# Shaping a nanobody against a basic patch on Gar1

A surface rich in arginine and lysine poses an awkward chemical problem. These side chains are flexible and well hydrated, so a binder has to compensate for the water it displaces from their charged tips while also accommodating their greasy stems. The target here, the H/ACA RNA-protein complex protein Gar1 from the Asgard group, presented such a site across several strands and loops. All structures and changes in binding described here were predicted by computation, and none was measured.

Target sequence: MNLRRLGKVLHVSKTGSIILRTQKIPGIGTSVVDKSLDRIGTVSDVFGPVTHPYVAVSPANNVDTDRLVNRVLYLYEG

Starting nanobody, 125 residues: EVQLVESGGGLVQPGGSLRLSCAASGFTFSDYLMAWFRQAPGKEREGVSGIDTYDGDTYYADSVKGRFTISSDNAKNTVYLQMNSLRPEDTAVYYCARAPPDVVGSLSESDYAYWGKGTLVTVSS

Predicted starting complex, target first:
């Protein structure tokens, strides 16, 4: 299984990035999906405290980012 | 410190029911995959059922589907295993386990990092 839990979406930034917190630092460029494996976007930045970092996800085309707030997103490597 | 404490084991006749509880502490309960495993004498420990505490998705080994139900009460930091239609082959020590925070949808023993001490279930024939 190449699916890993990333975290719950906190909000969408003014620039349209999906912002969440996570417990393990993801790799920049890792694909982000929902639990149905639909593509959401790509990890673009990691910032804040090392133990509970914030992650920015750059959304893929045609992703309705407003519907993602409070949903859990996942990393897909494979 | 992460602690997982199982209870509810005992002796039951075939066809009977038991409900196991796993009281969890030392971590944010709603952020993890949790599971029940079991180990019968002379056998490897095997996954029985799992639950993603953050969304309530559940997972079952084929041998228990339709008979066992996993659930959680996030307010009580507790995972339950309702075991119905019990068979002698369900006799085992049952363990509660928690995965690392990024593991999803696994009943593989090697994916779990924290373990309780277990509770014995005996189904007599």
């Amino acid at each position: 299984m190449n699916l890993r839990r990333l975290g719950k979406v906190l909000h969408v930034s003014k620039t349209g990035s999906i912002i969440l917190r996570t417990q393990k630092i993801p790799g920049i460029g890792t694909s982000v999906v929902d639990k149905s494996l639909d593509r959401i976007g790509t990890v673009s930045d990691v910032f804040g405290p090392v133990t509970h970092p914030y992650v920015a996800v750059s959304p893929a085309n045609n992703v309705d980012t407003d519907r993602l707030v409070n949903r859990v997103l996942y990393l897909y490597e494979g | 410190e992460v602690q997982l404490v199982e209870s509810g084991g005992g002796l039951v006749q075939p066809g009977g029911s038991l409900r196991l509880s796993c009281a969890a502490s030392g971590f944010t309960f709603s952020d993890y995959l949790m599971a029940w495993f079991r180990q019968a004498p002379g056998k490897e420990r095997e996954g029985v059922s799992g639950i993603d505490t953050y969304d309530g998705d559940t997972y079952y080994a084929d041998s228990v589907k339709g008979r066992f139900t996993i659930s959680s009460d996030n307010a009580k930091n507790t995972v339950y295993l309702q075991m119905n239609s019990l068979r002698p082959e369900d006799t085992a020590v049952y363990y509660c386990a928690r995965a690392p925070p990024d593991v999803v949808g696994s009943l593989s023993e090697s994916d779990y990092a924290y373990w309780g001490k277990g509770t014995l279930v005996t189904v007599s024939s």

Numbering runs sequentially along each chain and follows no antibody scheme. In the starting model, CDR1 Asp31 formed a salt bridge with target Arg5, and Tyr32 hydrogen-bonded to target Gln23. In CDR2, Asp52, Asp55 and Asp57 paired with target Lys35, while Tyr54 lay against target Arg5, Val72 and Tyr74. In CDR3, Pro101 touched target Gln23, Asp102 paired with target Arg4 and Lys24 and bonded backbone to backbone with Arg5, and Val104 rested against target Arg4, Arg5 and Tyr74.

A script chose the mutations, each time applying them to the best design so far, called the working design.

## 1. Tyr32→Asn, Asp52→Asn and Asp57→Phe

There was reason to expect that Tyr32→Asn, Asp52→Asn and Asp57→Phe together made binding much weaker. The old side chains had supplied a hydrogen bond to target Gln23 and salt bridges to Lys35. The variant could not be placed reliably, so those losses were only a plausible explanation. The starting nanobody remained the working design.

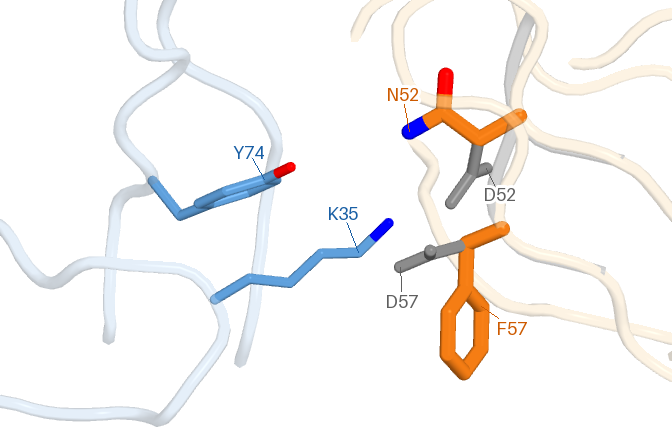
Asp57→Phe and Asp52→Asn overlaid on the earlier pose, with old side chains gray, new ones orange, and target Lys35 and Tyr74 blue. Only one of the repeated predictions is pictured each time, with dashes for its possible hydrogen bonds; a bond that most other predictions lack is treated as absent in the text.

## 2. Pro100→Lys and Pro101→Trp

Relative to the working design, Pro100→Lys with Pro101→Trp made the predicted interaction stronger. Position 100 had no persistent target contact before or after, but Trp101 reached target Thr22 as well as Gln23. Binder Tyr54 also exchanged its packing against target Arg5 and Tyr74 for hydrogen bonds to the backbone of Asn70 and Val72. The broad indole probably covered the target loop better, although removing two prolines could also have let CDR3 settle differently. Both mutations were carried forward.

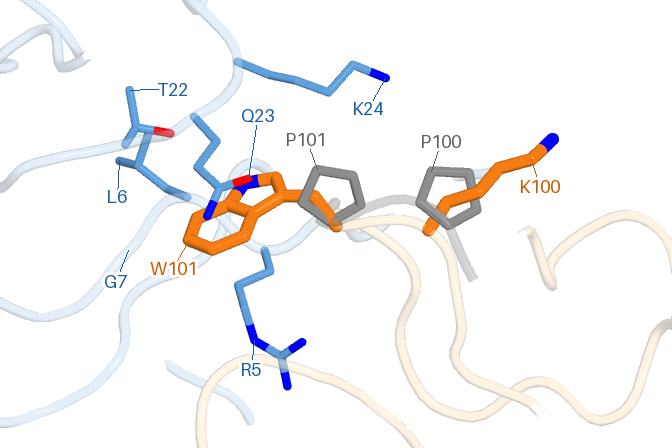
Pro101→Trp and Pro100→Lys with target Arg5 to Gly7 and Thr22 to Lys24.

## 3. Leu33→Asp, Tyr54→Phe and Asp111→Ser

Computed against the working design, Leu33→Asp, Tyr54→Phe and Asp111→Ser came out positive for binding. Asp33 formed a salt bridge with target Arg5, where leucine had made no lasting contact. Phe54, lacking the hydroxyl, gave up the hydrogen bonds to the target backbone and lay against target Lys8 and Val72. Position 111 had no stable contact in either form.

Elsewhere, binder Trp101 gained a backbone hydrogen bond to target Arg5, and binder Val104 lost touch with target Arg4. The new charge pair was an appealing explanation, but no design isolated it. All three mutations were kept.

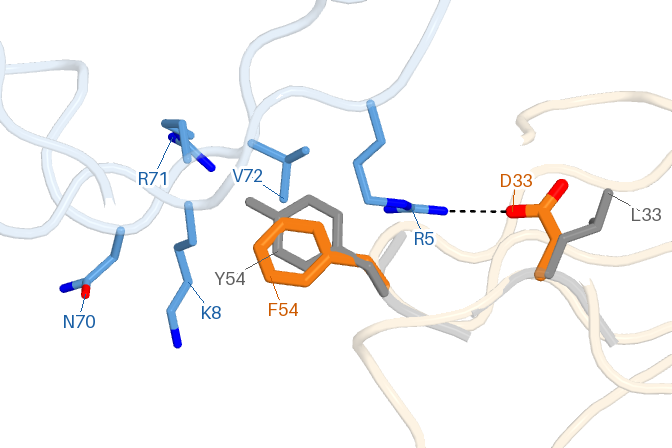
Tyr54→Phe and Leu33→Asp with target Arg5, Lys8, Asn70, Arg71 and Val72.

## 4. Trp101→Phe

There was reason to expect that Trp101→Phe made binding stronger. In the working design, the indole had spread across target Arg5, Leu6, Gly7, Thr22, Gln23 and Lys24. Phenylalanine let go of Gly7 and Lys24 but kept the rest, including the backbone hydrogen bond to Arg5. Binder Asp52 also gained a salt bridge to that arginine. The smaller ring may have fitted more comfortably and allowed better charge pairing nearby, despite covering less of the target. Phe101 joined the working design.

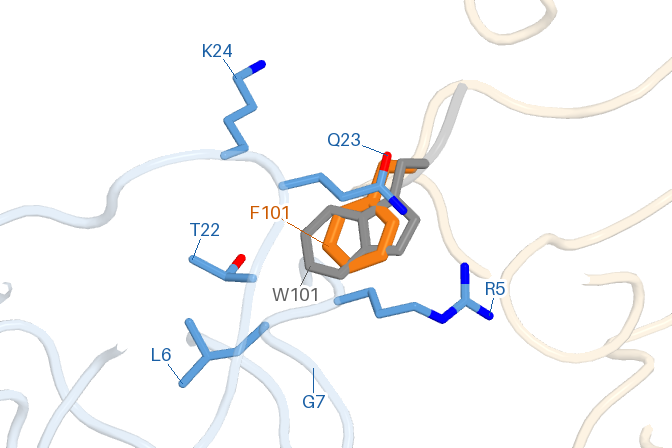
Trp101→Phe with target Arg5 to Gly7 and Thr22 to Lys24.

## 5. Tyr32→Ala and Phe101→Leu

Relative to the working design, Tyr32→Ala with Phe101→Leu made the predicted interaction far weaker. No dependable complex emerged. Alanine could not reproduce tyrosine's hydrogen bond to target Gln23, and leucine lacked the flat face that had met target Arg5, Leu6, Thr22 and Gln23. Either loss could have mattered, and neither mutation was kept.

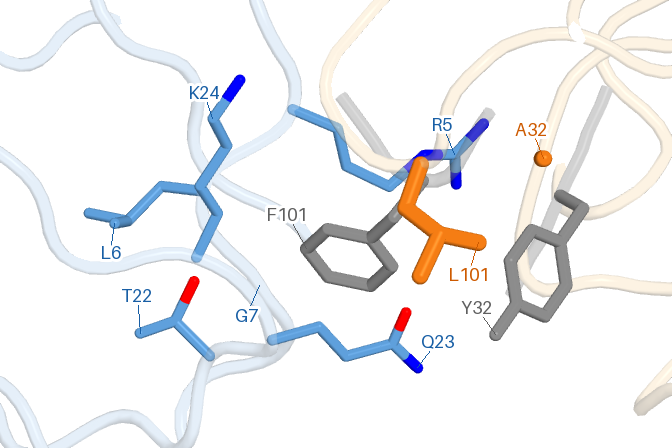
Phe101→Leu and Tyr32→Ala with target Arg5 to Gly7 and Thr22 to Lys24.

## 6. Phe101→Tyr and Val103→Asp

The computed outcome of Phe101→Tyr with Val103→Asp was essentially flat for binding. Tyr101 preserved the ring's contacts and added a hydrogen bond to the backbone of target Leu6. Asp103 paired with target Arg4, whereas valine had only grazed Arg5. Binder Val104 picked up target Leu3, but binder Asp52 lost its bridge to target Arg5. That loss, or the cost of dehydrating new polar groups, may have cancelled the gains. The working design stayed unchanged.

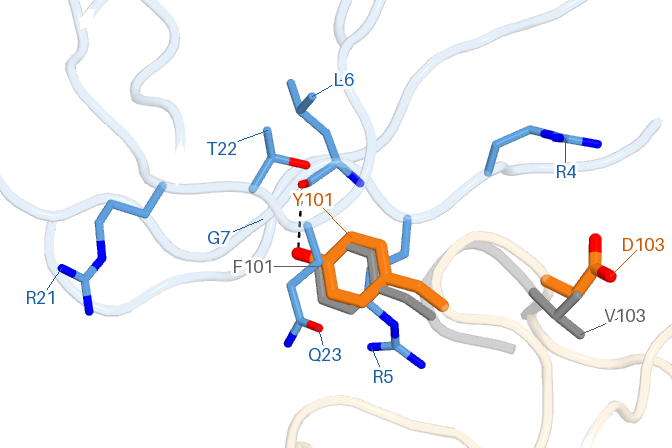
Phe101→Tyr and Val103→Asp with target Arg4 to Gly7 and Arg21 to Gln23.

## 7. Asp31→Arg, Phe54→Arg and Phe101→Gly

Much weaker binding was expected from Asp31→Arg, Phe54→Arg and Phe101→Gly. Asp31 had made a backbone hydrogen bond to target Arg5, and Phe54 had leaned on target Lys8 and Val72. The new arrangement was uncertain, but adding positive charges beside a basic surface while removing two packing rings offered several possible causes. The design was dropped.

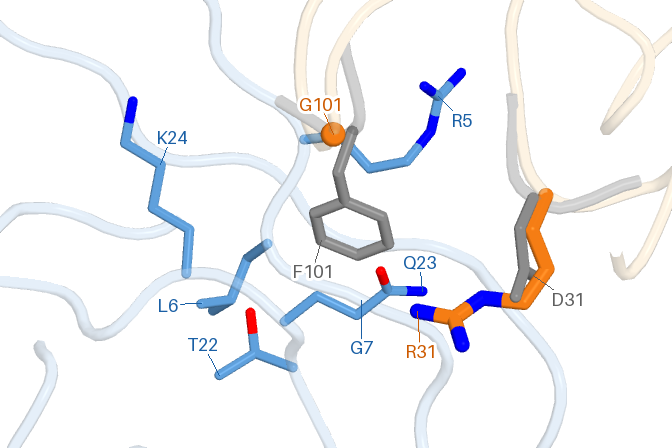
Phe101→Gly and Asp31→Arg overlaid on the earlier pose, with target Arg5 to Gly7 and Thr22 to Lys24.

## 8. Asp33→Tyr and Asp102→Tyr

Compared with the working design, Asp33→Tyr plus Asp102→Tyr made the modelled interaction much weaker. These aspartates had paired with target Arg5 and Lys24, respectively. Bulky neutral rings could not replace those salt bridges and may have crowded the interface, though there was no trustworthy structure to check. Neither was adopted.

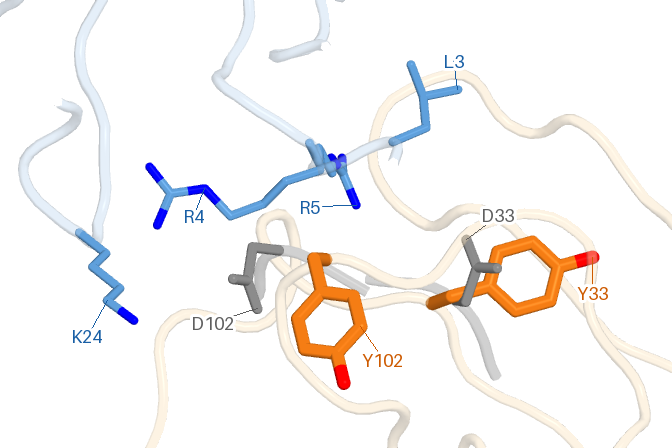
Asp102→Tyr and Asp33→Tyr with target Leu3, Arg4, Arg5 and Lys24.

## 9. Tyr32→Phe, Phe101→Asp and Asp102→Lys

Computed against the working design, Tyr32→Phe, Phe101→Asp and Asp102→Lys were strongly negative for binding. The nanobody found no convincing orientation. It had lost the hydroxyl available to target Gln23, swapped a packing ring for a carboxylate, and reversed the charge facing target Lys24. These effects could not be separated, and all three mutations were discarded.

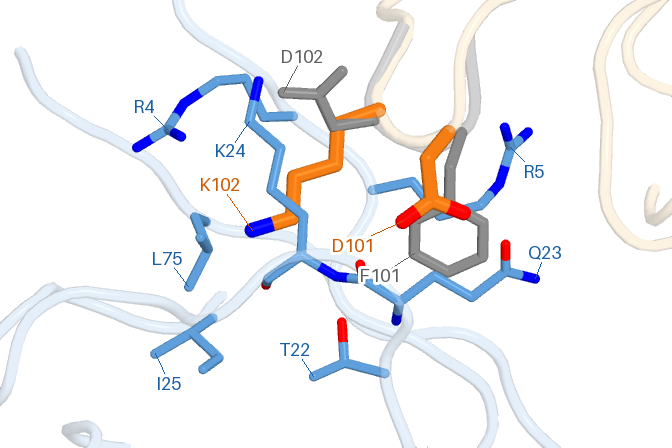
Asp102→Lys and Phe101→Asp overlaid on the earlier pose, with target residues including Arg4, Arg5, Gln23 and Lys24.

## 10. Val104→Ala

There was reason to expect that Val104→Ala alone made binding much weaker. Valine had nestled against target Arg5 and Tyr74, and the alanine variant had no well-defined placement. Such a large response to trimming two methyl groups suggested that the branched side chain filled an important space. Val104 stayed.

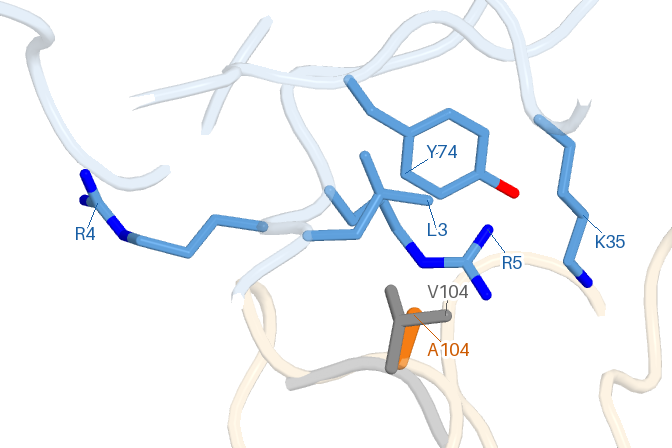
Val104→Ala with target Leu3, Arg4, Arg5, Lys35 and Tyr74.

## 11. Asp57→Thr and Phe101→Met

Relative to the working design, Asp57→Thr with Phe101→Met greatly weakened the predicted interaction. Threonine removed a charge partner of target Lys35, while flexible methionine replaced the rigid ring beside target Leu6 and Thr22. With the resulting geometry unresolved, either could have been responsible. The pair was rejected.

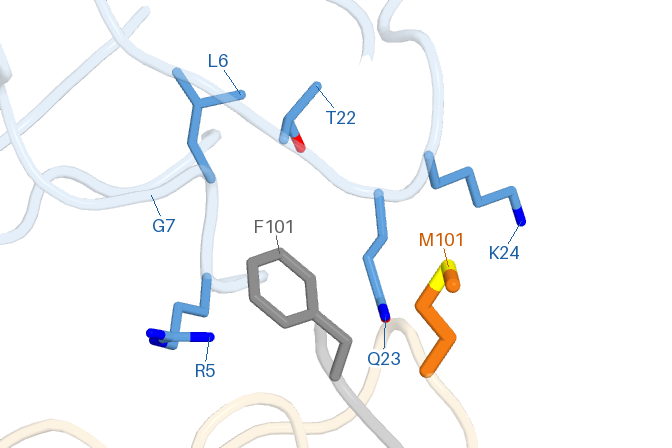
Phe101→Met with target Arg5 to Gly7 and Thr22 to Lys24.

## 12. Asp55→Ala

The computed effect of Asp55→Ala was sharply negative for binding. Asp55 had formed a salt bridge with target Lys35, and without it the complex could not be modelled reliably. Binder Asp52 and Asp57 were still present, so the acids around that lysine apparently could not cover for the loss. Asp55 was retained.

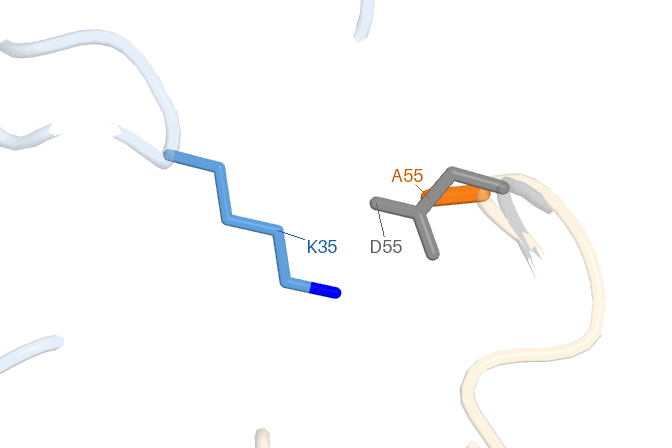
Asp55→Ala overlaid on the earlier pose, with target Lys35.

## 13. Tyr32→Phe, Asp52→Thr and Asp102→Pro

Binding was expected to be far weaker with Tyr32→Phe, Asp52→Thr and Asp102→Pro. The original residues had hydrogen-bonded to target Gln23 and paired with Arg5, Lys35 and Lys24. Proline also lacks an amide hydrogen and might have disrupted the backbone pairing with target Arg5. No credible structure distinguished these possibilities, and the design was set aside.

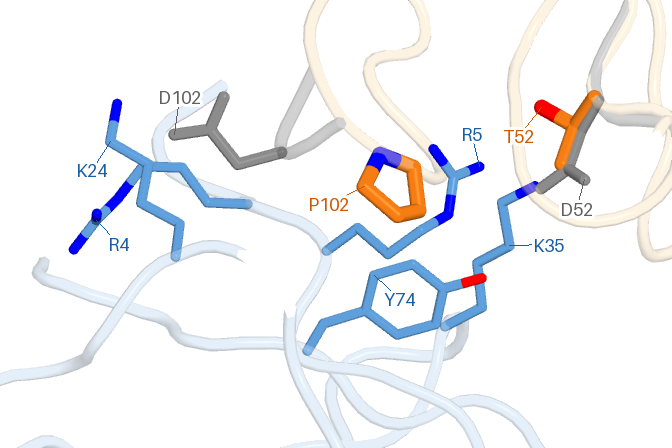
Asp102→Pro and Asp52→Thr overlaid on the earlier pose, with target Arg4, Arg5, Lys24, Lys35 and Tyr74.

## 14. Asp57→Tyr

Against the working design, Asp57→Tyr made the predicted interaction much weaker. The salt bridge to target Lys35 gave way to a glancing contact. An aromatic ring can interact favorably with lysine, but here it seemed a poor substitute for a compact negative charge. Asp57 stayed.

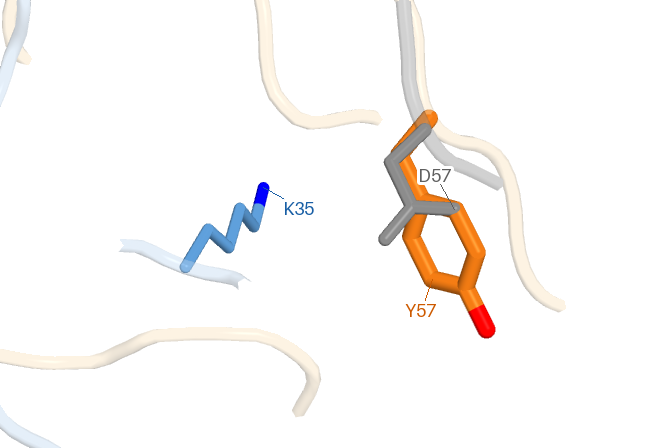
Asp57→Tyr with target Lys35.

## 15. Asp55→Asn

Computed against the working design, Asp55→Asn was strongly negative for binding. The variant lacked a reliable placement and was not kept. Asparagine has nearly the shape of aspartate and can still hydrogen-bond, but it cannot form the salt bridge to target Lys35. Together with the alanine result, this pointed to charge as the property that mattered.

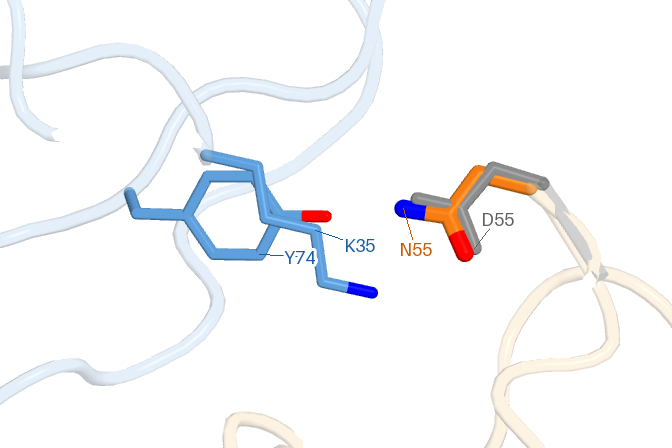
Asp55→Asn overlaid on the earlier pose, with target Lys35 and Tyr74.

## 16. Tyr32→Gln

There was reason to expect that Tyr32→Gln made binding much weaker. Tyrosine had hydrogen-bonded to target Gln23. Glutamine could do so in principle, yet no clear binding mode emerged, suggesting that the ring's reach, rigidity or support of neighboring loops mattered. Tyr32 was retained.

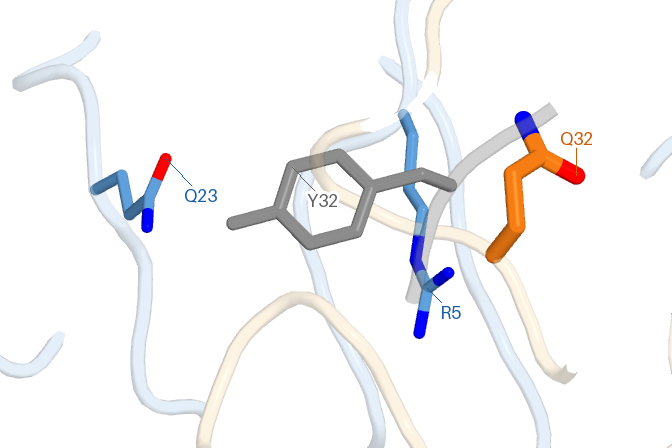
Tyr32→Gln with target Arg5 and Gln23.

## 17. Phe54→Val and Phe101→Asn

Relative to the working design, Phe54→Val with Phe101→Asn made the modelled interaction far weaker. Valine may have been too short to span target Lys8 and Val72, and asparagine too small and polar for the patch around target Leu6 and Thr22. Their contacts could not be established, and neither was carried forward.

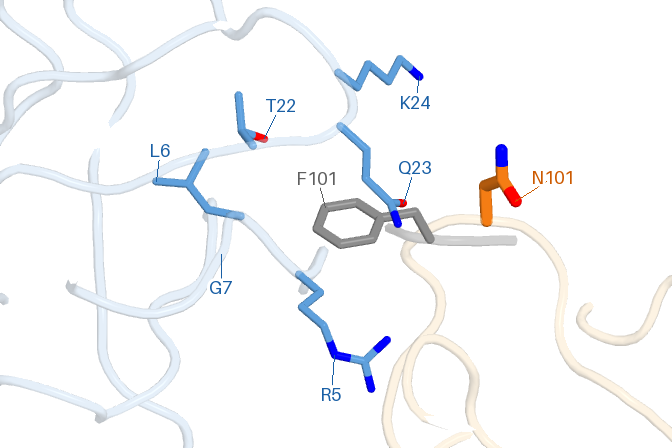
Phe101→Asn with target Arg5 to Gly7 and Thr22 to Lys24.

## 18. Phe101→Gly

The computed outcome of Phe101→Gly alone was heavily negative for binding. Packing against target Arg5, Leu6, Thr22 and Gln23 dwindled to faint contact with Arg5 and Gln23, and the backbone hydrogen bond disappeared. The ring probably both covered the surface and held its own backbone in position. Phe101 stayed.

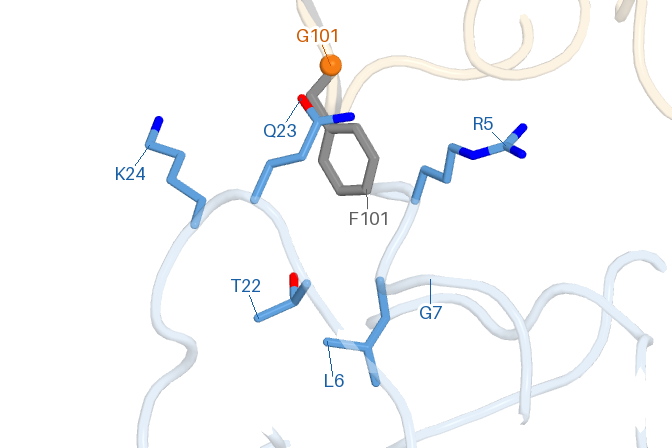
Phe101→Gly with target Arg5 to Gly7 and Thr22 to Lys24.

## 19. Asp31→Leu and Asp52→Gly

Much weaker binding was expected from Asp31→Leu with Asp52→Gly. Asp31's backbone hydrogen bond to target Arg5 might survive a substitution, whereas Asp52's bridges to target Arg5 and Lys35 required its carboxylate. That made position 52 the likelier cause, but the structure was too uncertain to tell and neither mutation was tested alone. Both were dropped.

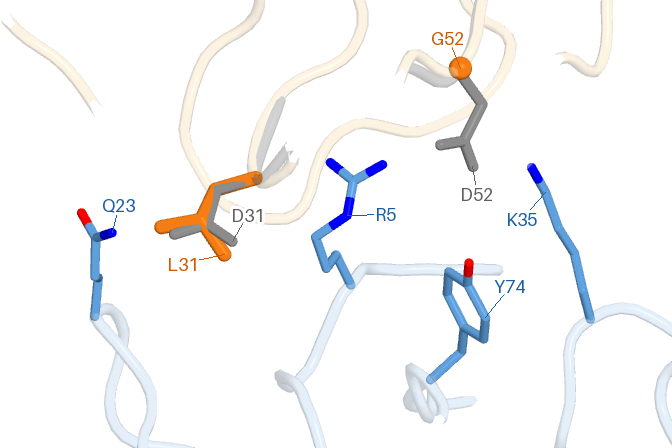
Asp31→Leu and Asp52→Gly overlaid on the earlier pose, with target Arg5, Gln23, Lys35 and Tyr74.

## The resulting nanobody and what Gar1 wants

The best overall was design 4, carrying Leu33→Asp, Tyr54→Phe, Pro100→Lys, Pro101→Phe and Asp111→Ser. Its predicted binding was far better than that of the start, and its interface was modelled with confidence.

Final sequence: EVQLVESGGGLVQPGGSLRLSCAASGFTFSDYDMAWFRQAPGKEREGVSGIDTFDGDTYYADSVKGRFTISSDNAKNTVYLQMNSLRPEDTAVYYCARAKFDVVGSLSESSYAYWGKGTLVTVSS

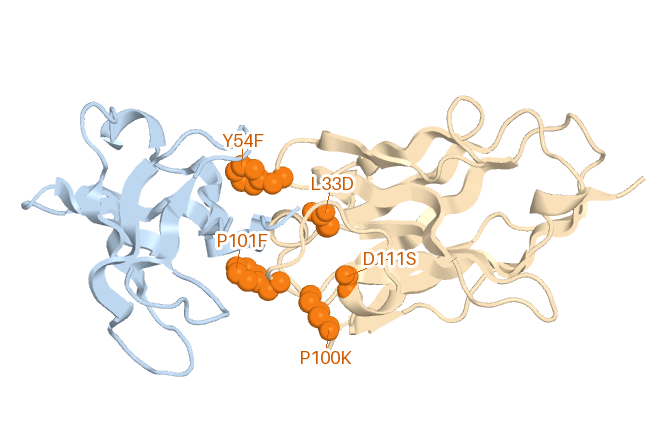
The whole final complex, with Gar1 pale blue, the nanobody pale orange, and side chains that differ from the start as orange spheres.

The predictions favored well-placed carboxylates on the binder: Asp52, Asp55 and Asp57 around target Lys35, Asp33 and Asp52 at target Arg5, and Asp102 at target Lys24. The evidence was cleanest for positions 55 and 57, since the others changed only alongside further mutations.

Among those charges, the models favored close packing. Binder position 101 did best with a single aromatic ring: phenylalanine beat tryptophan and glycine, while tyrosine was comparable when accompanied by Asp103. Val104 supplied branched bulk against target Arg5 and Tyr74, and Tyr32 offered an aromatic hydrogen-bonding partner to target Gln23. Phe54 covered target Lys8 and Val72, though its contribution was never isolated.

By these predictions, the things to avoid were neutralizing the CDR2 acids, stripping bulk from binder positions 101 or 104, trading Tyr32 for a flexible amide and, more tentatively, pointing positive charges at this already basic site.